Interviewer: We start with a nanobody against a bacterial carboxypeptidase family protein, possibly a single domain of it.

The target sequence is MKMKLVDSNSKKPLANTRMQLQIKGKNSGFLTLTTDPKGEFTLDDKYKNQQMTASVNGMQSQWTTISENATIQIASRQSVMEKMK

The starting nanobody is QVQLVESGGGLVQPGGSLRLSCAASGSFSTDYLVGWYRQAPGKQRELVAHISYGGSTDYADSVKGRFTISRDNAKNTVYLQMNSLKPEDTAVYYCNEFPVRRLPRGQIELRPLGSWGQGTQVTVSS

Folding the sequences together gives this model.
Amino acid sequence: MKMKLVDSNSKKPLANTRMQLQIKGKNSGFLTLTTDPKGEFTLDDKYKNQQMTASVNGMQSQWTTISENATIQIASRQSVMEKMK
Amino acid sequence: QVQLVESGGGLVQPGGSLRLSCAASGSFSTDYLVGWYRQAPGKQRELVAHISYGGSTDYADSVKGRFTISRDNAKNTVYLQMNSLKPEDTAVYYCNEFPVRRLPRGQIELRPLGSWGQGTQVTVSS
């Protein structure tokens, strides 16, 4: 399954970004991975329909269902500061 | 199946230091990582550091340069030396063993071997 990591405010892809996923449910655990230059990553189909949350530089995403073309949205400190303007 | 006990937490001022211990009832597996994780109120549990049996280490970006994971295999103990502590480091700290599973495209899967223990509280406050 192919998915994407984006900034929750700007909707821009977060390319080449190391993250930790926490996965709950049947195949629970932690994954360490890095997004590609398009902000995309691939998970094994065994995680389909489970919930994940991403952690990047101390910021955490909302829980997201693992599915084909799913998007993880995570706020960056930069985009949070811009939104508060 | 070894039992793991966390200790060494406490109250410390910003900029201070603490040393956490993860003591095992027997030998750690040579094939597993030992890792420290932490959970702050209202947040998800997050990785702090891992160490292999052979001593290879990895750290979360937020603690690199401030925290050092180490091990003493003769004492069946893994340590987390925490320096330059910040209020953001306030959390309950847990240790566990993790079988390492390598997945395609350079992904690493870590499943905790046992249940999480009670942990040890670290509070960084003036």

How does it sit on the target?

Designer: The prediction cannot place it with confidence. All the structures and binding outcomes here are computational estimates, and none has been measured. Residues are numbered sequentially along each chain, without an antibody numbering scheme.

Interviewer: The first step combines R101L, L103Q and I108T in the nanobody's CDR3. What happens?

Designer: Together they are predicted to be deleterious. They remove a positive charge and make two hydrophobic positions polar, but with no reliable pose before or after, contacts cannot explain the result. The starting design remains the baseline, the best design so far, on which each step builds.

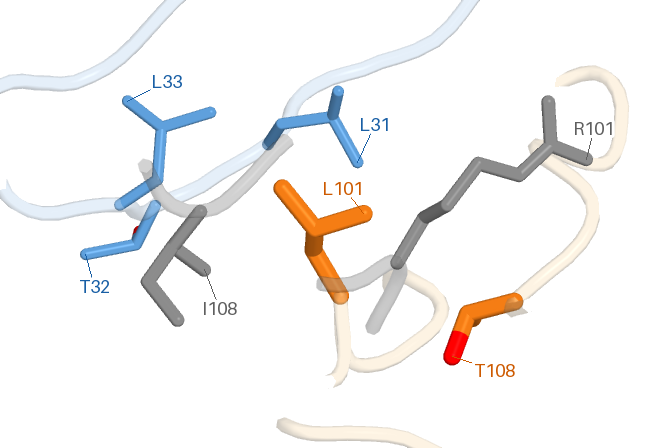
Binder substitutions I108T and R101L near target L31, T32 and L33, with the old binder laid onto the new pose; old side chains are gray, new ones orange and target residues blue. In every panel, a dashed line is a polar contact in that particular model; the text goes by what most predictions agree on, which may be fewer bonds.

Interviewer: What about Y59I, in CDR2?

Designer: That is predicted to be neutral. Trading an aromatic ring for a branched aliphatic side chain leaves the placement just as uncertain, so the tyrosine stays.

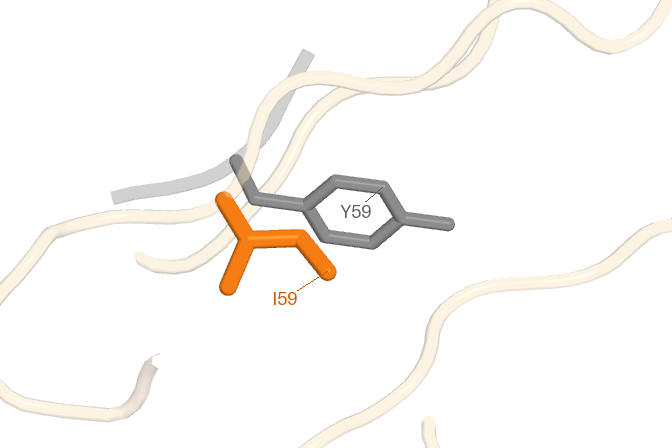
Binder substitution Y59I, with no target residue close enough to draw.

Interviewer: And P99A, near the start of CDR3?

Designer: P99A is predicted to be strongly beneficial and enters the baseline. The nanobody now has a defined pose, although the alanine makes no consistent contact with the target. Proline restricts the backbone and lacks an amide hydrogen, so removing it may let the loop take a shape that fits.

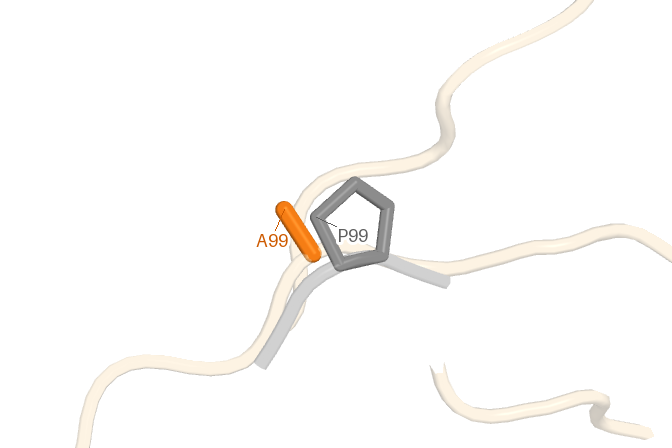
Binder substitution P99A, with no target residue in range.

Interviewer: Further along that loop, what does I108V do?

Designer: It is predicted to be neutral and is not kept. Either residue forms a backbone-to-backbone hydrogen bond with T32, in a strand of the target, and that bond does not directly involve the side chain. Binder P112 gains contact with target F30, to no clear advantage.

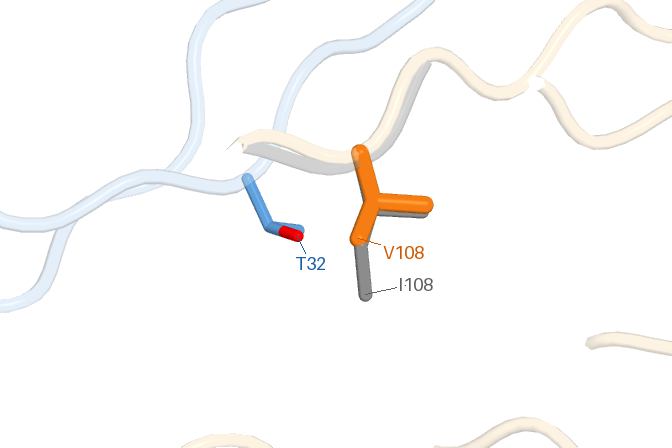
Binder substitution I108V beside target T32.

Interviewer: How does L33V, in the nanobody's CDR1, fare?

Designer: This substitution is predicted to be beneficial, so it joins P99A. Neither leucine nor valine touches the target consistently, and binder W116 actually loses its contact with target F30. The smaller side chain might adjust packing within the nanobody, but the contacts leave the gain unexplained.

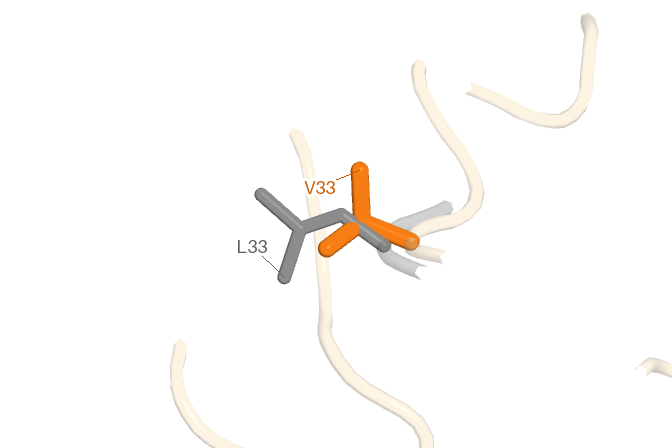
Binder substitution L33V, with no target residue near enough to show.

Interviewer: What comes of P112N, in CDR3?

Designer: It is predicted to be strongly deleterious, and the proline stays. Both residues only graze target S28 and G29, and binder W116 regains contact with target F30. With so little changing at position 112 itself, I suspect the loop relies on proline's rigidity there.

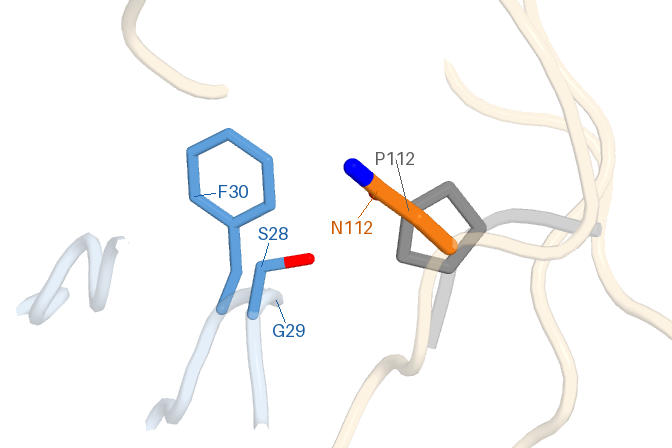
Binder substitution P112N near target S28, G29 and F30.

Interviewer: Suppose CDR3 takes R101K, E109V and L110T together.

Designer: The combination is predicted to be highly deleterious and is dropped. In the baseline, binder E109 lies against target L31, forms a salt bridge with K46 and hydrogen-bonds to Y47. Binder L110 pairs its backbone with target F30, while binder R101 sits near the like charge of target K46. After the substitutions, the pose is no longer reliable. Valine cannot make glutamate's polar contacts, and threonine offers less hydrophobic surface than leucine, but the blame cannot be divided among the three.

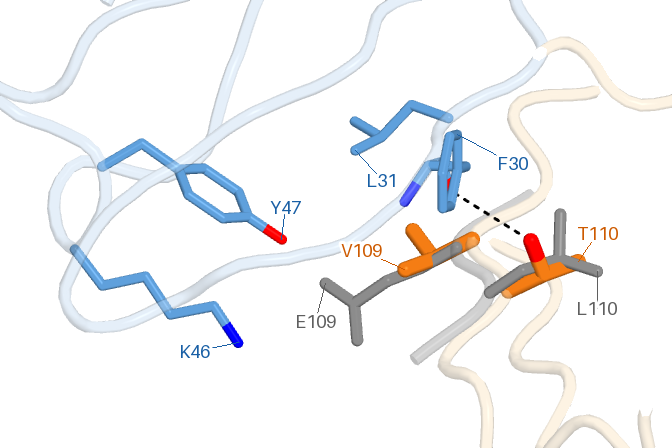
Binder substitutions E109V and L110T with target F30, L31, K46 and Y47.

Interviewer: What is the effect of P104G, in the same loop?

Designer: Glycine there is predicted to be deleterious, so the baseline stands. Neither residue has a lasting target contact, but Y37 in the nanobody's framework loses its packing against target F30. A more flexible loop may disturb the fit at a distance.

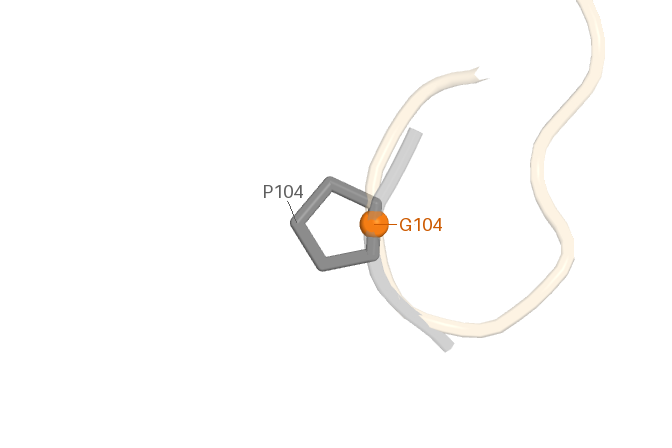
Binder substitution P104G, with no target residue close enough to draw.

Interviewer: And a charge at position 108, with I108E?

Designer: That too is predicted to be deleterious and is set aside. The backbone hydrogen bond to target T32 survives, and binder W116 picks up target F30, but the glutamate finds no charged partner. It also favors extended strands less than isoleucine does, which could weaken the pairing.

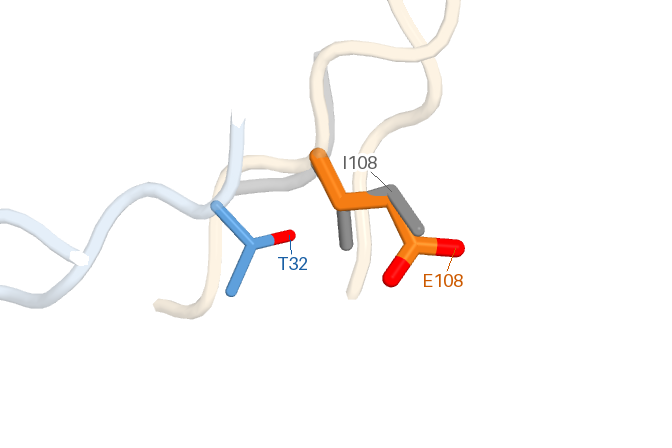
Binder substitution I108E beside target T32.

Interviewer: I108V comes up again, now with L33V in the baseline. What is the result?

Designer: This time it is predicted to be beneficial, and it is carried forward. The backbone bond to target T32 persists, and the nanobody's framework residue Q44 gains a hydrogen bond to target W63. Valine, like isoleucine, branches close to the backbone and suits a strand. Since the same substitution is neutral earlier, its benefit may depend on the background or partly reflect variation between predictions.

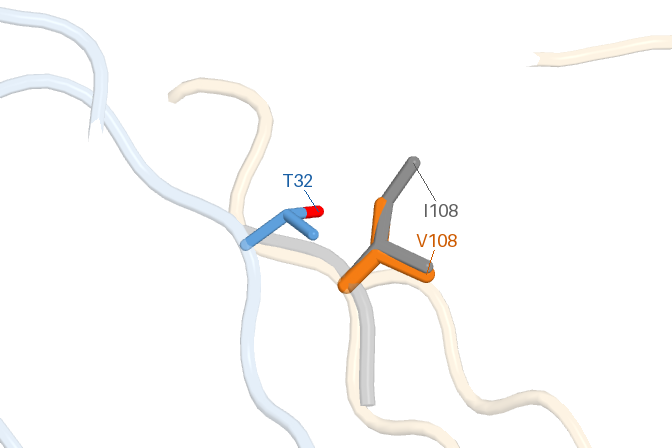
Binder substitution I108V, in the design carrying L33V, beside target T32.

Interviewer: What about F98T, at the base of CDR3?

Designer: F98T is predicted to be beneficial and becomes part of the baseline. The phenylalanine packs against target F30, whereas threonine has no regular target contact. Binder P112 now meets F30, and binder K43 hydrogen-bonds to the backbone of target G58. Meanwhile, binder Q44 loses its packing on target Q60 and its bond to W63, and binder R101 loses a salt bridge to target D44. Removing the bulky ring may let the loop settle better around F30, though the contacts show losses as well as gains.

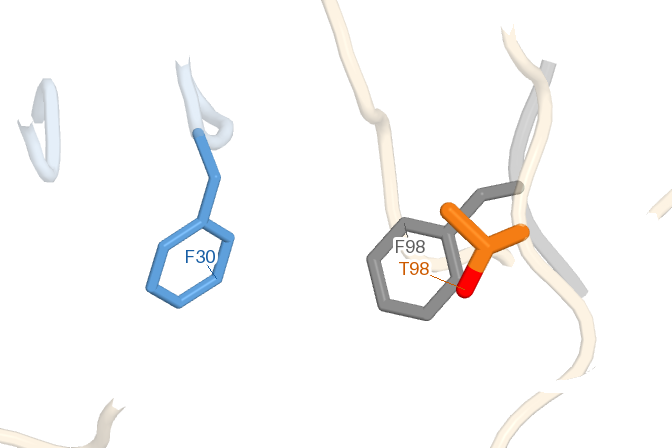
Binder substitution F98T near target F30.

Interviewer: On that baseline, how does P112G do?

Designer: It is predicted to be strongly deleterious, and we keep the proline. Its ring rests on target F30, while glycine makes no stable contact, and binder L110 loses its packing on F30 too. The substitution probably costs both a hydrophobic surface and the stiffness that positions nearby residues.

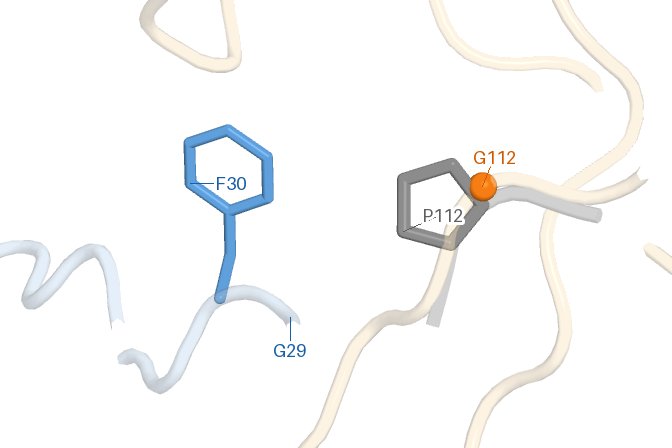
Binder substitution P112G with target G29 and F30.

Interviewer: Two residues away, what does L110K do?

Designer: Lysine is predicted to be deleterious here and is not retained. The backbone hydrogen bond to target F30 holds, but the packing shifts from F30 to T32. Binder Q107 and E109 both lose contact with target L31, although binder R105 gains one with target T42. A charged side chain seems a poorer match than leucine for this aromatic patch.

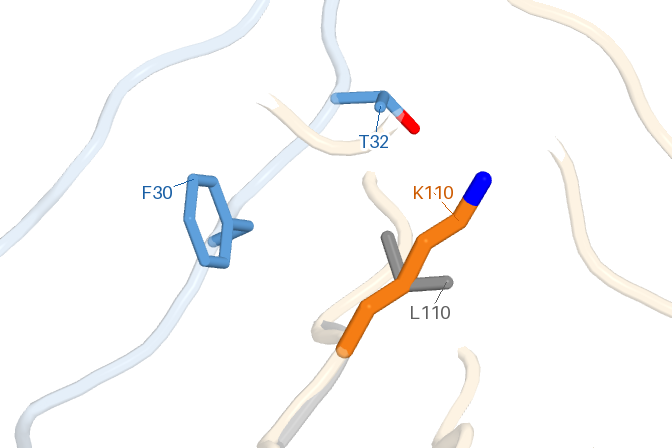
Binder substitution L110K with target F30 and T32.

Interviewer: Take E109Y, L110R and P112A as one step. Where does that lead?

Designer: The set is predicted to be very deleterious, leaving the baseline unchanged. Binder Y109 lies against target S28, G29 and L31 and hydrogen-bonds to the S28 backbone, but gives up glutamate's bonds to K46 and Y47. Binder R110 keeps the backbone bond to target F30 and adds a hydrogen bond to T32, yet neither it nor binder A112 packs on F30.

Elsewhere, binder K43 loses its bond to target G58, binder R105 meets target T42, and binder R101 moves clear of target K46. The lost F30 packing is a plausible cause, in line with the single substitutions at 110 and 112, but this step does not isolate it.

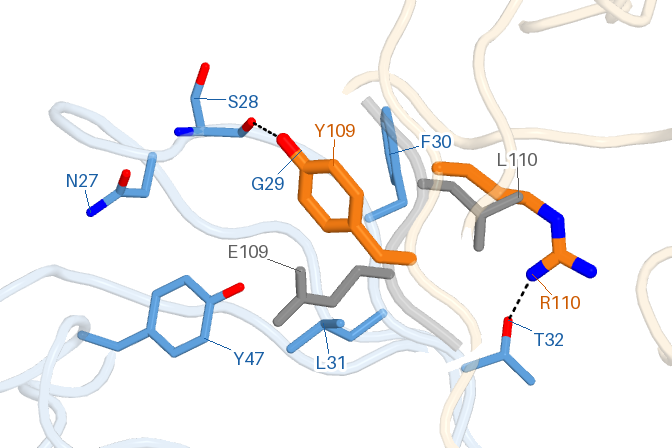
Binder substitutions E109Y and L110R along target N27 to T32, with Y47 also drawn.

Interviewer: What happens with a larger residue in CDR3, G106Y?

Designer: The change is predicted to be neutral, and the glycine stays. Tyrosine only brushes target T32, as glycine does, so the ring adds little. Binder R105 gains contact with target T42, while binder Q107 and L110 lose their packing on target L31 and F30, respectively. These shifts may roughly cancel.

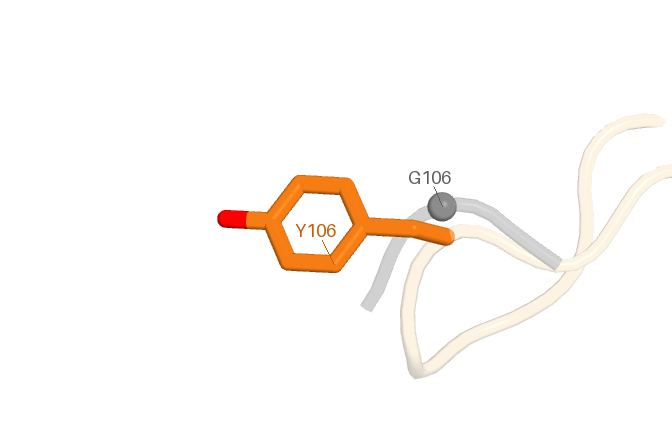
Binder substitution G106Y, with no target residue drawn.

Interviewer: And threonine at position 112, P112T?

Designer: It is predicted to be deleterious, though less severely than glycine, and is discarded. Proline's packing on target F30 dwindles to a faint touch. Asparagine, glycine and threonine all fall short of proline, and asparagine does so in a baseline where proline is not packed on F30. That suggests backbone shape matters alongside the contact.

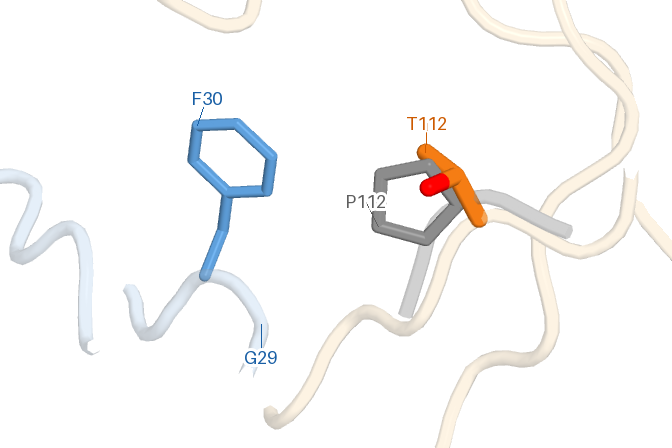
Binder substitution P112T with target G29 and F30.

Interviewer: What about D58E in CDR2, together with E109M and L110F in CDR3?

Designer: These three are predicted to be beneficial as a group, and all enter the baseline. Binder M109 gives up the salt bridge to target K46 and the hydrogen bond to Y47, and instead packs against G29, F30, L31 and Y47. Binder F110 keeps the backbone bond to target F30 and packs on both F30 and T32. Binder R105 gains contact with target T42, and binder V108 adds a hydrogen bond from its backbone to target T32.

At binder position 58, aspartate's salt bridge with target R18 disappears, and glutamate makes no dependable contact. Broader hydrophobic coverage may outweigh the lost charge pairs, but no single substitution can take the credit.

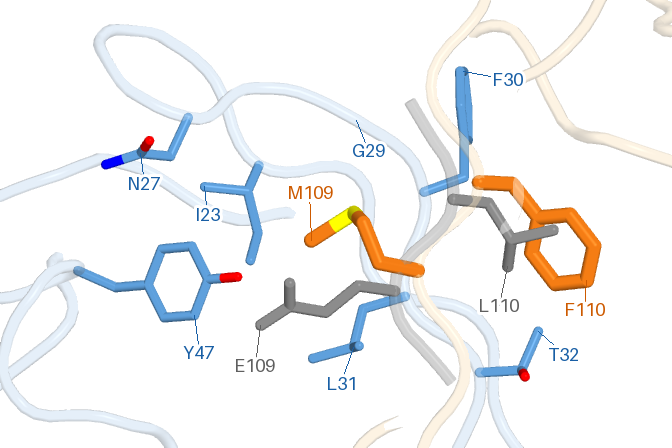
Binder substitutions E109M and L110F among target I23, N27, G29, F30, L31, T32 and Y47.

Interviewer: Which design comes out best overall?

Designer: The one from that step, carrying L33V, D58E, F98T, P99A, I108V, E109M and L110F. It is predicted to bind far better than the start, with a confidently modelled interface.

Its sequence is QVQLVESGGGLVQPGGSLRLSCAASGSFSTDYVVGWYRQAPGKQRELVAHISYGGSTEYADSVKGRFTISRDNAKNTVYLQMNSLKPEDTAVYYCNETAVRRLPRGQVMFRPLGSWGQGTQVTVSS

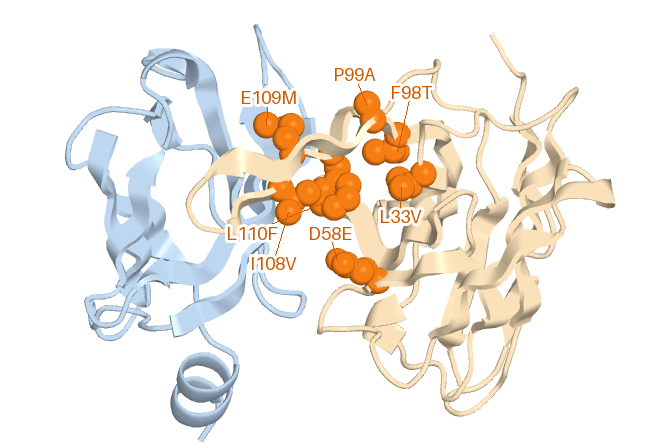
The final complex, with the target pale blue, the binder pale orange and side chains that differ from the start as orange spheres.

Interviewer: So what does this target want from a binder?

Designer: The predictions favor a CDR3 that pairs its backbone with the target's strand, through binder 108 to T32 and binder 110 to F30. They favor a branched hydrophobic residue such as valine at 108 and, as part of a combination, methionine at 109 and phenylalanine at 110. Binder Q107 helps cover target L31 and L33. Target F30 is the hub, contacted by binder M109, F110 and P112 and by framework Y37 and R45.

Polar contacts extend the modelled interface. Binder D61 and E88 form salt bridges with target R18 and R77, respectively, and binder K43, Q44, L47 and Y59 hydrogen-bond to target G58, Q60, Q20 and R18, in that order. Their individual worth is not established, nor is the cost of leaving binder R101 and R111 near target K46, or binder K64 near target R18.

Within the nanobody, the predictions favor valine at 33, threonine at 98, alanine at 99 and prolines at 104 and 112, probably for the shape they give the loops. They argue against glutamate at 108, lysine at 110, glycine at 104, and replacing the proline at 112.